Biochemist: An arginine on one of the target's helices sits across from an aspartate of the binder. The target is an ABM domain-containing protein from Streptosporangiales, possibly just one domain of it, and the binder is a nanobody.

Target sequence: MSLFVVRSRVREESVPAVEAGIDRMISALTHEAPEGVRYAYCKLPDGVTFMALLELAEGTENPLPGIAACREFQENLRNHWIDQPQAPAPEPLEVVGSFGLFE

Starting nanobody: QVQLQESGGGLVQPGGSLRLSCAASGLTSKYYSMSWYRQAPGKERELVATTSASDGSTQYADSVKGRFTISRDNAKNTVSLQMNSLKPEDTAVYYCNLFDLGGVGPKDYWGQGTQVTVSS

Computed backbone of the complex, before any changes:
Amino acid sequence: MSLFVVRSRVREESVPAVEAGIDRMISALTHEAPEGVRYAYCKLPDGVTFMALLELAEGTENPLPGIAACREFQENLRNHWIDQPQAPAPEPLEVVGSFGLFE
Amino acid sequence: QVQLQESGGGLVQPGGSLRLSCAASGLTSKYYSMSWYRQAPGKERELVATTSASDGSTQYADSVKGRFTISRDNAKNTVSLQMNSLKPEDTAVYYCNLFDLGGVGPKDYWGQGTQVTVSS
Repeated sequence: MSLFVVRSRVREESVPAVEAGIDRMISALTHEAPEGVRYAYCKLPDGVTFMALLELAEGTENPLPGIAACREFQENLRNHWIDQPQAPAPEPLEVVGSFGLFE
Repeated sequence: QVQLQESGGGLVQPGGSLRLSCAASGLTSKYYSMSWYRQAPGKERELVATTSASDGSTQYADSVKGRFTISRDNAKNTVSLQMNSLKPEDTAVYYCNLFDLGGVGPKDYWGQGTQVTVSS
């Protein structure tokens, strides 16, 4: 199992568009129901910072790039970053311990 | 590792034309967009033109619409920017960008930049 985090800060006026894109992406994932992936997209208390968590089962390639709504979301997200022109890098996480998550 | 090679910059008179080219190598994904950005002295880098990884559609900054045309050759992993009717305000360093949608999250790759100078 591999776990990754991506953190993105967006302009305040972009938040509704970003949330709409997340909704479309999660709807597509729910319909496609790909195996070996778990995914969550969260908004931090400041209202403009988002965190995505991606969990991949061992031997699983990330299925998100193969789903149109997911590609569209990523392409559009960079129009909303505060710290353009640099994409936030995904960071691998080591699970030190868990209960009910990342199992 | 993805590497980007830009070419085609130079000095041109107002009303002239230039064609920028950018070739990508080291790609491991077929899901990527390619774009041109520019940065004039004392200004922030701005998007000039982009191609979508999803459907190949294009978008342009308002300041260049009708004058600039972005095109993409997927067989050569190359993007070009045809710049016509150039104006002094187009003077900038032009950067090729590749936005890789593959892997575990998006990654930007940038070229070194190519200078475009529009002056009489």

What surrounds that pair?

Structural biologist: They are the target's Arg78 and the binder's Asp108, joined by a salt bridge. The site spans helical residues such as Arg71, Gln74 and Glu75, strand residues such as Phe4 and Val6, and loop residues such as Asn62 and Pro90. Numbering runs sequentially along each chain, without an antibody scheme. Nothing here has been made or measured; all structures and binding effects are predictions.

Biochemist: What is the expected affinity change for Tyr31 to Lys, in the binder's CDR1?

Structural biologist: A decrease. Tyr31 rests against the target's Pro65, Gly66 and Arg71, and the lysine version has no reliable placement. Lysine probably makes a poor cover for that patch and brings a like charge near Arg71.

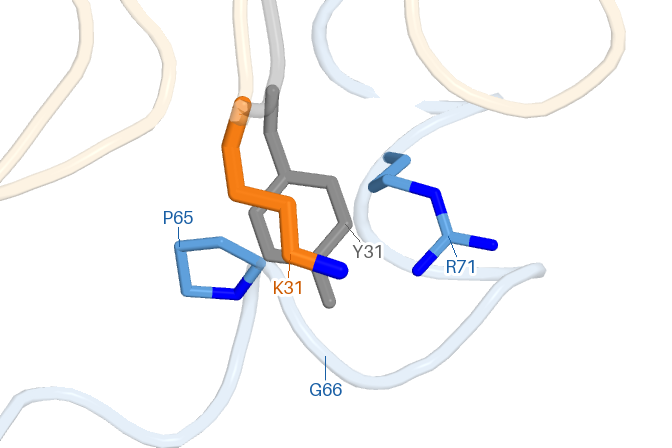
Tyr31 to Lys beside Pro65, Gly66 and Arg71, with the old side chain gray, the new one orange and target residues blue. These views use one predicted model apiece and draw its polar contacts as dashes; the text counts only contacts that most of the models share.

Biochemist: Is binding lost with Leu101 to Ala, in CDR3?

Structural biologist: Yes, predicted binding declines steeply. Leu101 lies along the target's Arg71, Gln74 and Glu75. No dependable complex emerges with alanine, whose methyl group is presumably too short to cover the stems of those side chains.

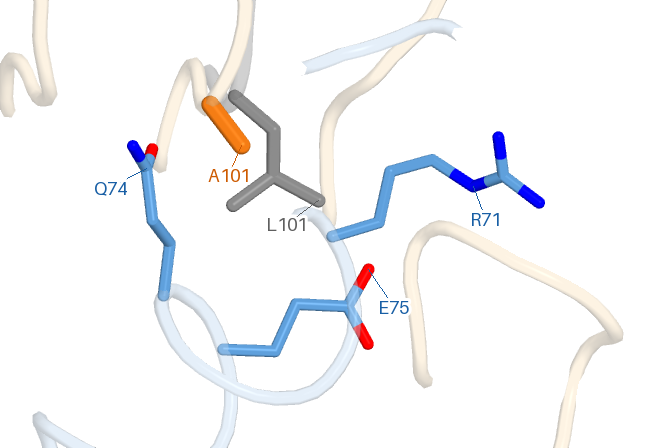
Leu101 to Ala, with the target's Arg71, Gln74 and Glu75.

Biochemist: Does Ser52 to Ala, together with Leu101 to Tyr, give the target a stronger partner?

Structural biologist: No, a weaker one, as modelled. Ser52 in CDR2 hydrogen-bonds to the target's Glu75, which alanine's side chain cannot do, and Leu101's helix contact changes too. The resulting arrangement is uncertain, and I can't divide the blame.

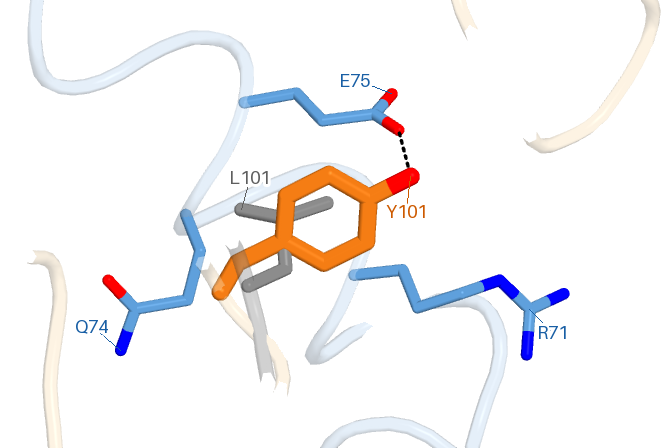
Leu101 to Tyr near the target's Arg71, Gln74 and Glu75.

Biochemist: Does the candidate with Ser35 to Glu, in CDR1, bind less or more avidly?

Structural biologist: Less avidly, by prediction. Ser35 only grazes the target's Arg78. Glutamate could in principle pair with it, but no trustworthy binding mode appears. Perhaps it crowds an arginine already engaged by the binder's Asn97 and Asp108.

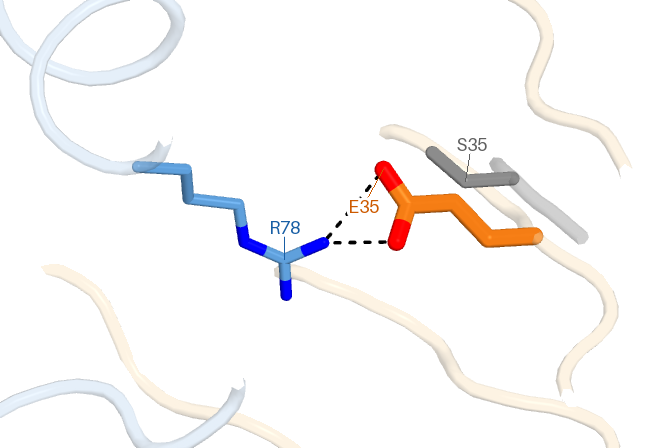
Ser35 to Glu, with the target's Arg78.

Biochemist: Does Leu101 to Trp bring about stronger binding?

Structural biologist: No, computed binding weakens greatly. Leucine's fit against the target's Arg71, Gln74 and Glu75 gives way to an unresolved interface. The broad, rigid indole may be hard to accommodate there. The starting sequence remains the working design.

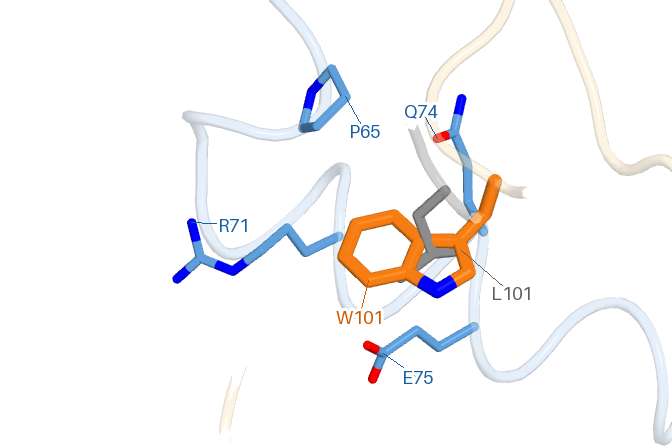
Leu101 to Trp amid the target's Pro65, Arg71, Gln74 and Glu75.

Biochemist: What affinity change is expected from Ala53 to Ser with Ser54 to Trp, both in CDR2?

Structural biologist: An increase, so both carry forward. Previously the backbone of Ala53 and the side chain of Ser54 hydrogen-bond to the target's Glu75. Now Ser53 has no lasting contact, while Trp54 lies against Arg71 and Glu75. Ser52 and Leu101 also let go of Glu75. Covering those long side chains with a ring may outweigh exposed hydrogen bonds, though neither edit appears alone.

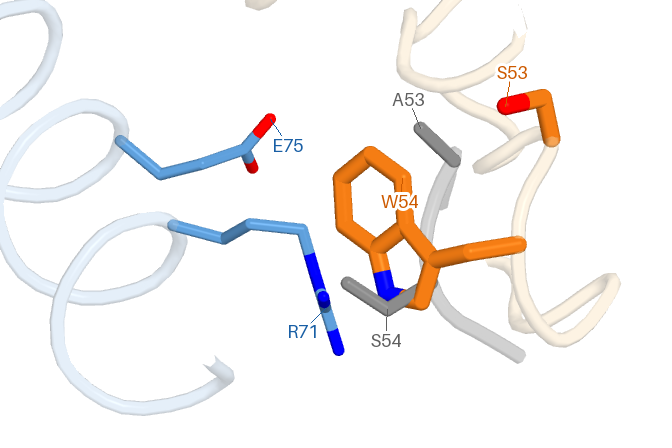
Ser54 to Trp and Ala53 to Ser by the target's Arg71 and Glu75, with the old binder laid onto the new pose.

Biochemist: Is binding lost when CDR3 takes Leu101 to Tyr, Gly103 to Phe and Gly105 to Ile?

Structural biologist: Yes, the prediction is far below the working design. There, Leu101 meets the target's Arg71 and Gln74, Gly103's backbone hydrogen-bonds to Asn62, and Gly105 skims Asn62 and Pro90. The bulkier loop finds no convincing placement, so the contacts can't identify a culprit.

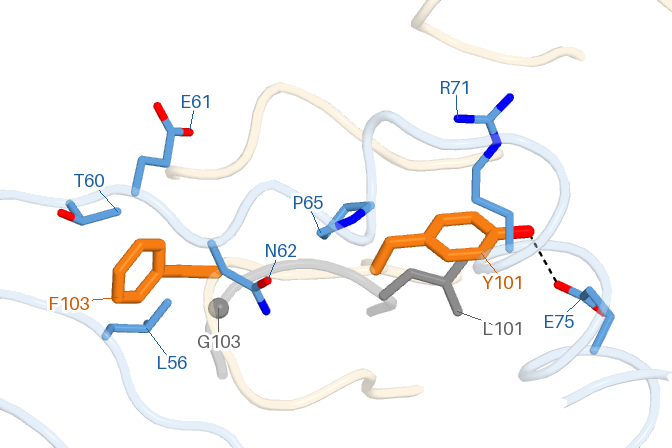
Leu101 to Tyr and Gly103 to Phe, with target residues including Asn62, Pro65, Arg71 and Glu75.

Biochemist: Does Leu101 to Tyr alone make a stronger partner?

Structural biologist: No, a much weaker one is predicted. Leucine contacts the target's Arg71 and Gln74, whereas the tyrosine candidate cannot be positioned with confidence. I infer that the loop, as it stands, presents the ring poorly.

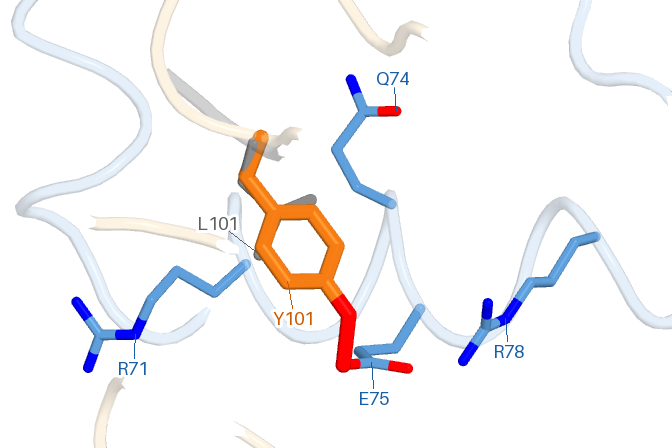
Leu101 to Tyr, with the target's Arg71, Gln74, Glu75 and Arg78.

Biochemist: With Phe99 to Tyr, Val104 to Gln and Pro106 to Tyr, all in CDR3, is binding less or more avid?

Structural biologist: Much less avid, as computed. Phe99 covers the target's Gln74, Glu75 and Arg78, Val104 touches Phe4 and Pro90, and Pro106 meets Gln74. The new interface is undetermined. Putting a polar glutamine on a hydrophobic patch could be costly, but either tyrosine could also be responsible.

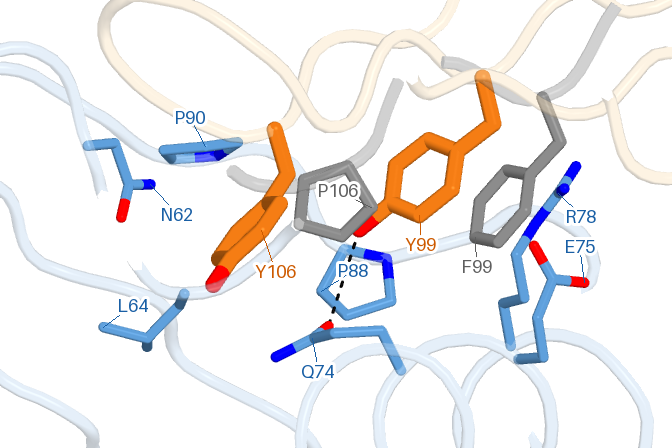
Phe99 to Tyr and Pro106 to Tyr, with target residues including Gln74, Glu75, Arg78 and Pro90.

Biochemist: Does Tyr31 to Leu strengthen binding?

Structural biologist: No, modelled binding weakens. Tyrosine's contact with the target's Pro65, Gly66 and Arg71 has no credible counterpart with leucine. Since lysine also does worse, a flat ring may matter more here than hydrophobicity alone.

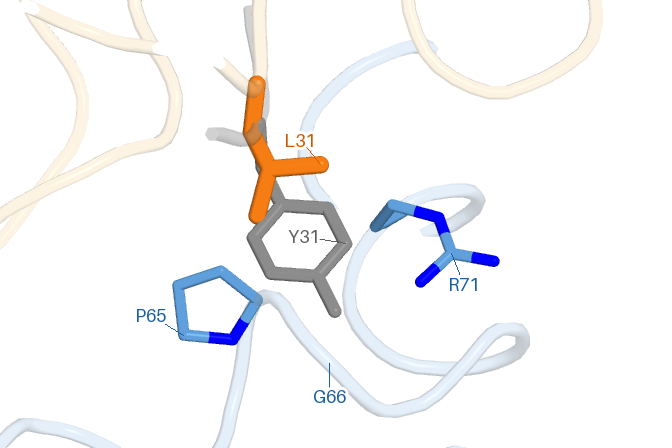
Tyr31 to Leu against the target's Pro65, Gly66 and Arg71.

Biochemist: What is the expected affinity change for Gly103 to Phe by itself?

Structural biologist: A decrease. The phenylalanine leans on the target's Leu54 and Asn62, but glycine's backbone hydrogen bond to Asn62 disappears, and the binder's Val104 leaves Pro90. In this loop, the ring seems to cost more than it adds.

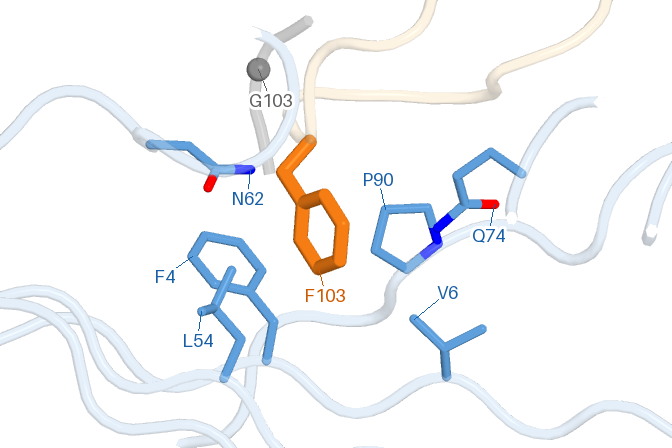
Gly103 to Phe, with target residues including Phe4, Leu54, Asn62 and Pro90.

Biochemist: Is binding lost with Phe99 to Ala?

Structural biologist: Yes, predicted binding falls sharply. Phe99 spreads across the target's Gln74, Glu75 and Arg78, and without its ring no reliable complex forms in the model. Alanine probably leaves a gap against the helix.

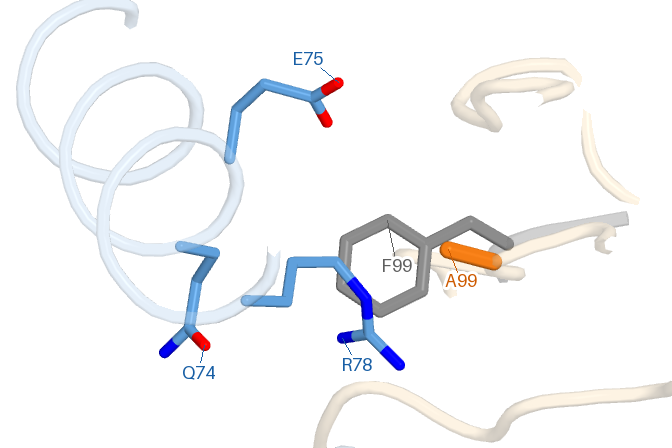
Phe99 to Ala opposite the target's Gln74, Glu75 and Arg78.

Biochemist: Do Gly103 to Phe, Gly105 to Ile and Pro106 to Gly together give the target a stronger partner?

Structural biologist: Yes, a stronger predicted partner, and this becomes the working design. The binder shifts. Where Gly105 made only glancing contact, Ile105 nestles against the target's Val6, Pro88, Ala89 and Pro90. Phe103 keeps the backbone hydrogen bond to Asn62, and Val104 gains Leu54. In exchange, Gly106 only brushes Gln74, where proline sat firmly, and Tyr31 loses Arg71. Glycine's flexibility may let the larger side chains settle, but the credit belongs to the set.

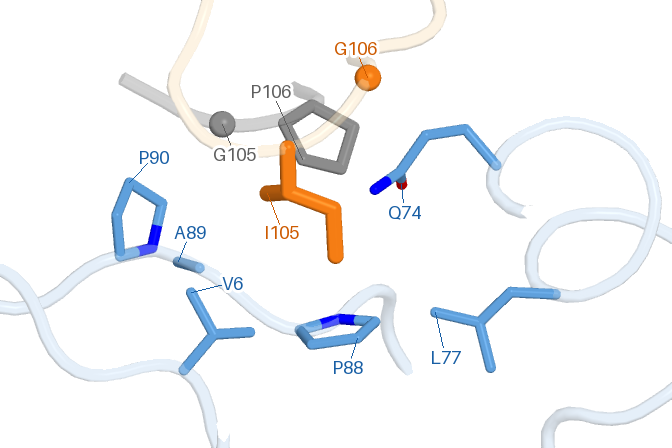
Gly105 to Ile and Pro106 to Gly, with target residues including Val6, Gln74, Pro88, Ala89 and Pro90.

Biochemist: Does the Tyr31 to Trp candidate bind less or more avidly than that?

Structural biologist: Less avidly, in the prediction. Tryptophan retains tyrosine's contact with the target's Pro65 and Gly66 and reaches Arg71. However, Phe103 loses its hydrogen bond to Asn62, and Ile105 trades Pro90 for the target's Trp81. The larger ring may nudge CDR3 out of position.

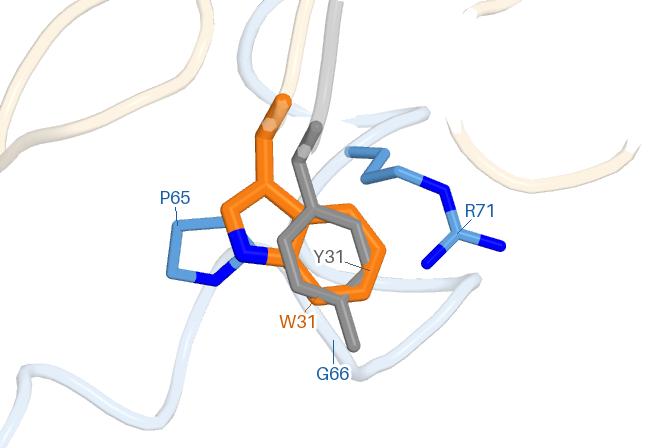
Tyr31 to Trp by the target's Pro65, Gly66 and Arg71.

Biochemist: Does Leu101 to Tyr bring about stronger binding in the present working design?

Structural biologist: Yes, stronger binding is predicted, and the edit is kept. Like leucine, tyrosine lies against the target's Arg71 and Gln74, but it adds a hydrogen bond to Glu75, which Phe99 no longer touches. This same edit was strongly unfavorable before positions 103, 105 and 106 changed, so the remodelled loop probably presents the ring differently.

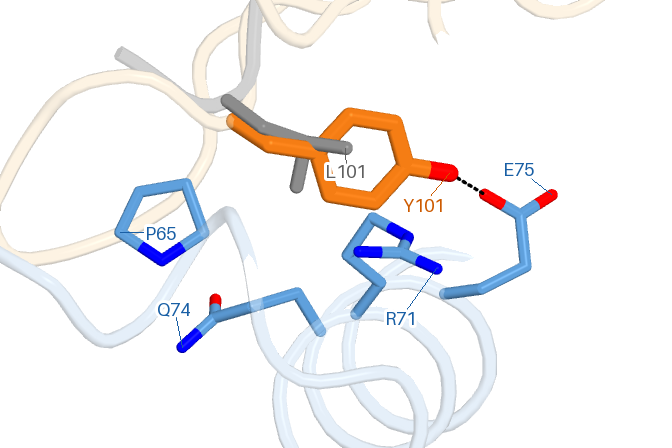
Leu101 to Tyr among the target's Pro65, Arg71, Gln74 and Glu75.

Biochemist: What affinity change is expected from Trp54 to Phe, Tyr101 to Met and Ile105 to Thr?

Structural biologist: A large decrease. Trp54 covers the target's Arg71, Tyr101 bonds to Glu75, and Ile105 fills the patch around Val6 and Pro90. The candidate has no well-defined placement. A smaller ring, a missing hydroxyl and a more polar residue at 105 could each contribute.

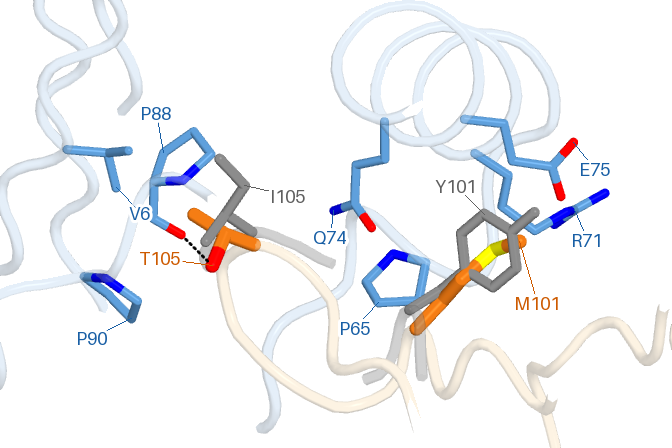
Ile105 to Thr and Tyr101 to Met, with target residues including Val6, Arg71, Glu75 and Pro90.

Biochemist: Is binding lost with Phe99 to Lys?

Structural biologist: Yes, computed binding drops a long way. Phe99 now rests on the target's Gln74 and Arg78, and lysine yields no dependable arrangement. Like alanine it lacks the ring, and its charge may also repel Arg78.

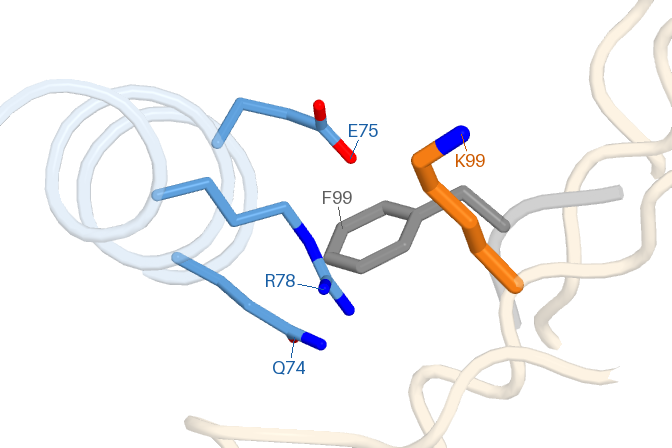
Phe99 to Lys facing the target's Gln74, Glu75 and Arg78.

Biochemist: Does Ile105 to Met make a stronger partner?

Structural biologist: No, a weaker one, as modelled. Methionine still touches the target's Val6, Pro88 and Pro90, but exchanges Ala89 for Leu77. The contacts hardly explain the decline; perhaps branched isoleucine fits more snugly than a flexible chain.

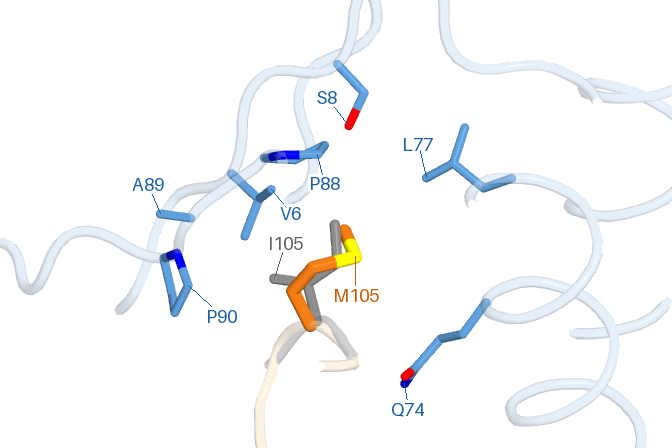
Ile105 to Met, with target residues including Val6, Leu77, Pro88, Ala89 and Pro90.

Biochemist: With Tyr101 to His and Gly106 to Gln, is binding less or more avid?

Structural biologist: Far less avid, by prediction. Histidine preserves tyrosine's contacts, including the hydrogen bond to the target's Glu75. But Gly106's backbone hydrogen-bonds to Gln74 in the working design, and Gln106 instead rests on Pro90. The binder moves: its Ser33 and Trp54 pick up Glu75, and its Leu47 reaches Asn79. Meanwhile Phe103 loses Asn62 and Pro90, and Val104 loses Val6. Loosening that end of CDR3 probably outweighs the gains, though either edit could cause it.

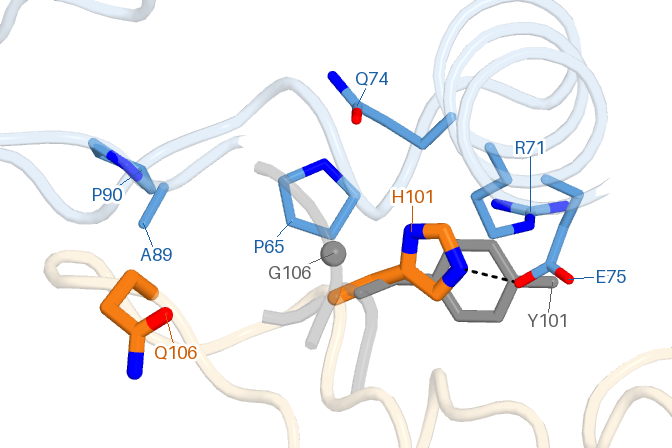
Tyr101 to His and Gly106 to Gln, with target residues including Arg71, Gln74, Glu75 and Pro90.

Biochemist: Which design comes out best overall?

Structural biologist: The one carrying Ala53 to Ser, Ser54 to Trp, Leu101 to Tyr, Gly103 to Phe, Gly105 to Ile and Pro106 to Gly. It is predicted to bind far better than the start, with moderate confidence in its interface.

Final nanobody: QVQLQESGGGLVQPGGSLRLSCAASGLTSKYYSMSWYRQAPGKERELVATTSSWDGSTQYADSVKGRFTISRDNAKNTVSLQMNSLKPEDTAVYYCNLFDYGFVIGKDYWGQGTQVTVSS

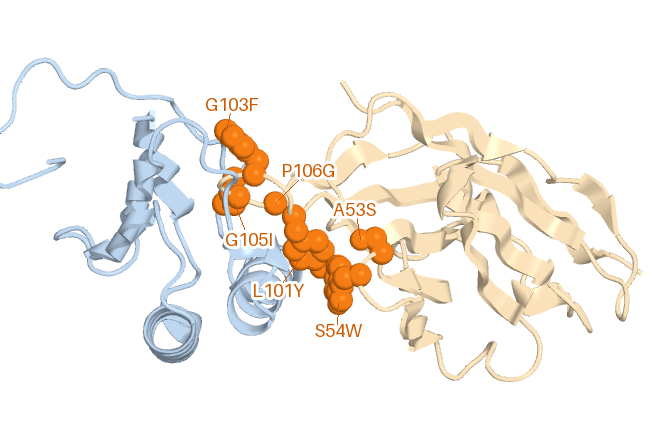
The whole final complex, with the target pale blue, the binder pale orange and side chains that differ from the start as orange spheres.

Biochemist: So what does this target want from a binder?

Structural biologist: Along its helical face, the predictions favor aromatic rings: the binder's Tyr31 on Pro65 and Gly66, Trp54 on Arg71, Phe99 on Gln74 and Arg78, and Tyr101 reaching Glu75. The binder's Asn97 and Asp108 supply a hydrogen bond and a salt bridge to Arg78, though neither is varied.

For the target's strands and neighboring loop, around Phe4, Val6, Leu54 and Pro90, they favor hydrophobic side chains, namely Phe103, Val104 and Ile105. Backbone hydrogen bonds from Phe103 to Asn62 and from Gly106 to Gln74 flank that stretch.

They disfavor lysine, leucine or tryptophan at 31, glutamate at 35, alanine or lysine at 99, alanine or tryptophan at 101, and methionine at 105. Above all, the loop has to be judged as a whole: Phe103 and Tyr101 each lower predicted binding when placed alone in the original CDR3, and are favored only in the loop that also has Ile105 and Gly106.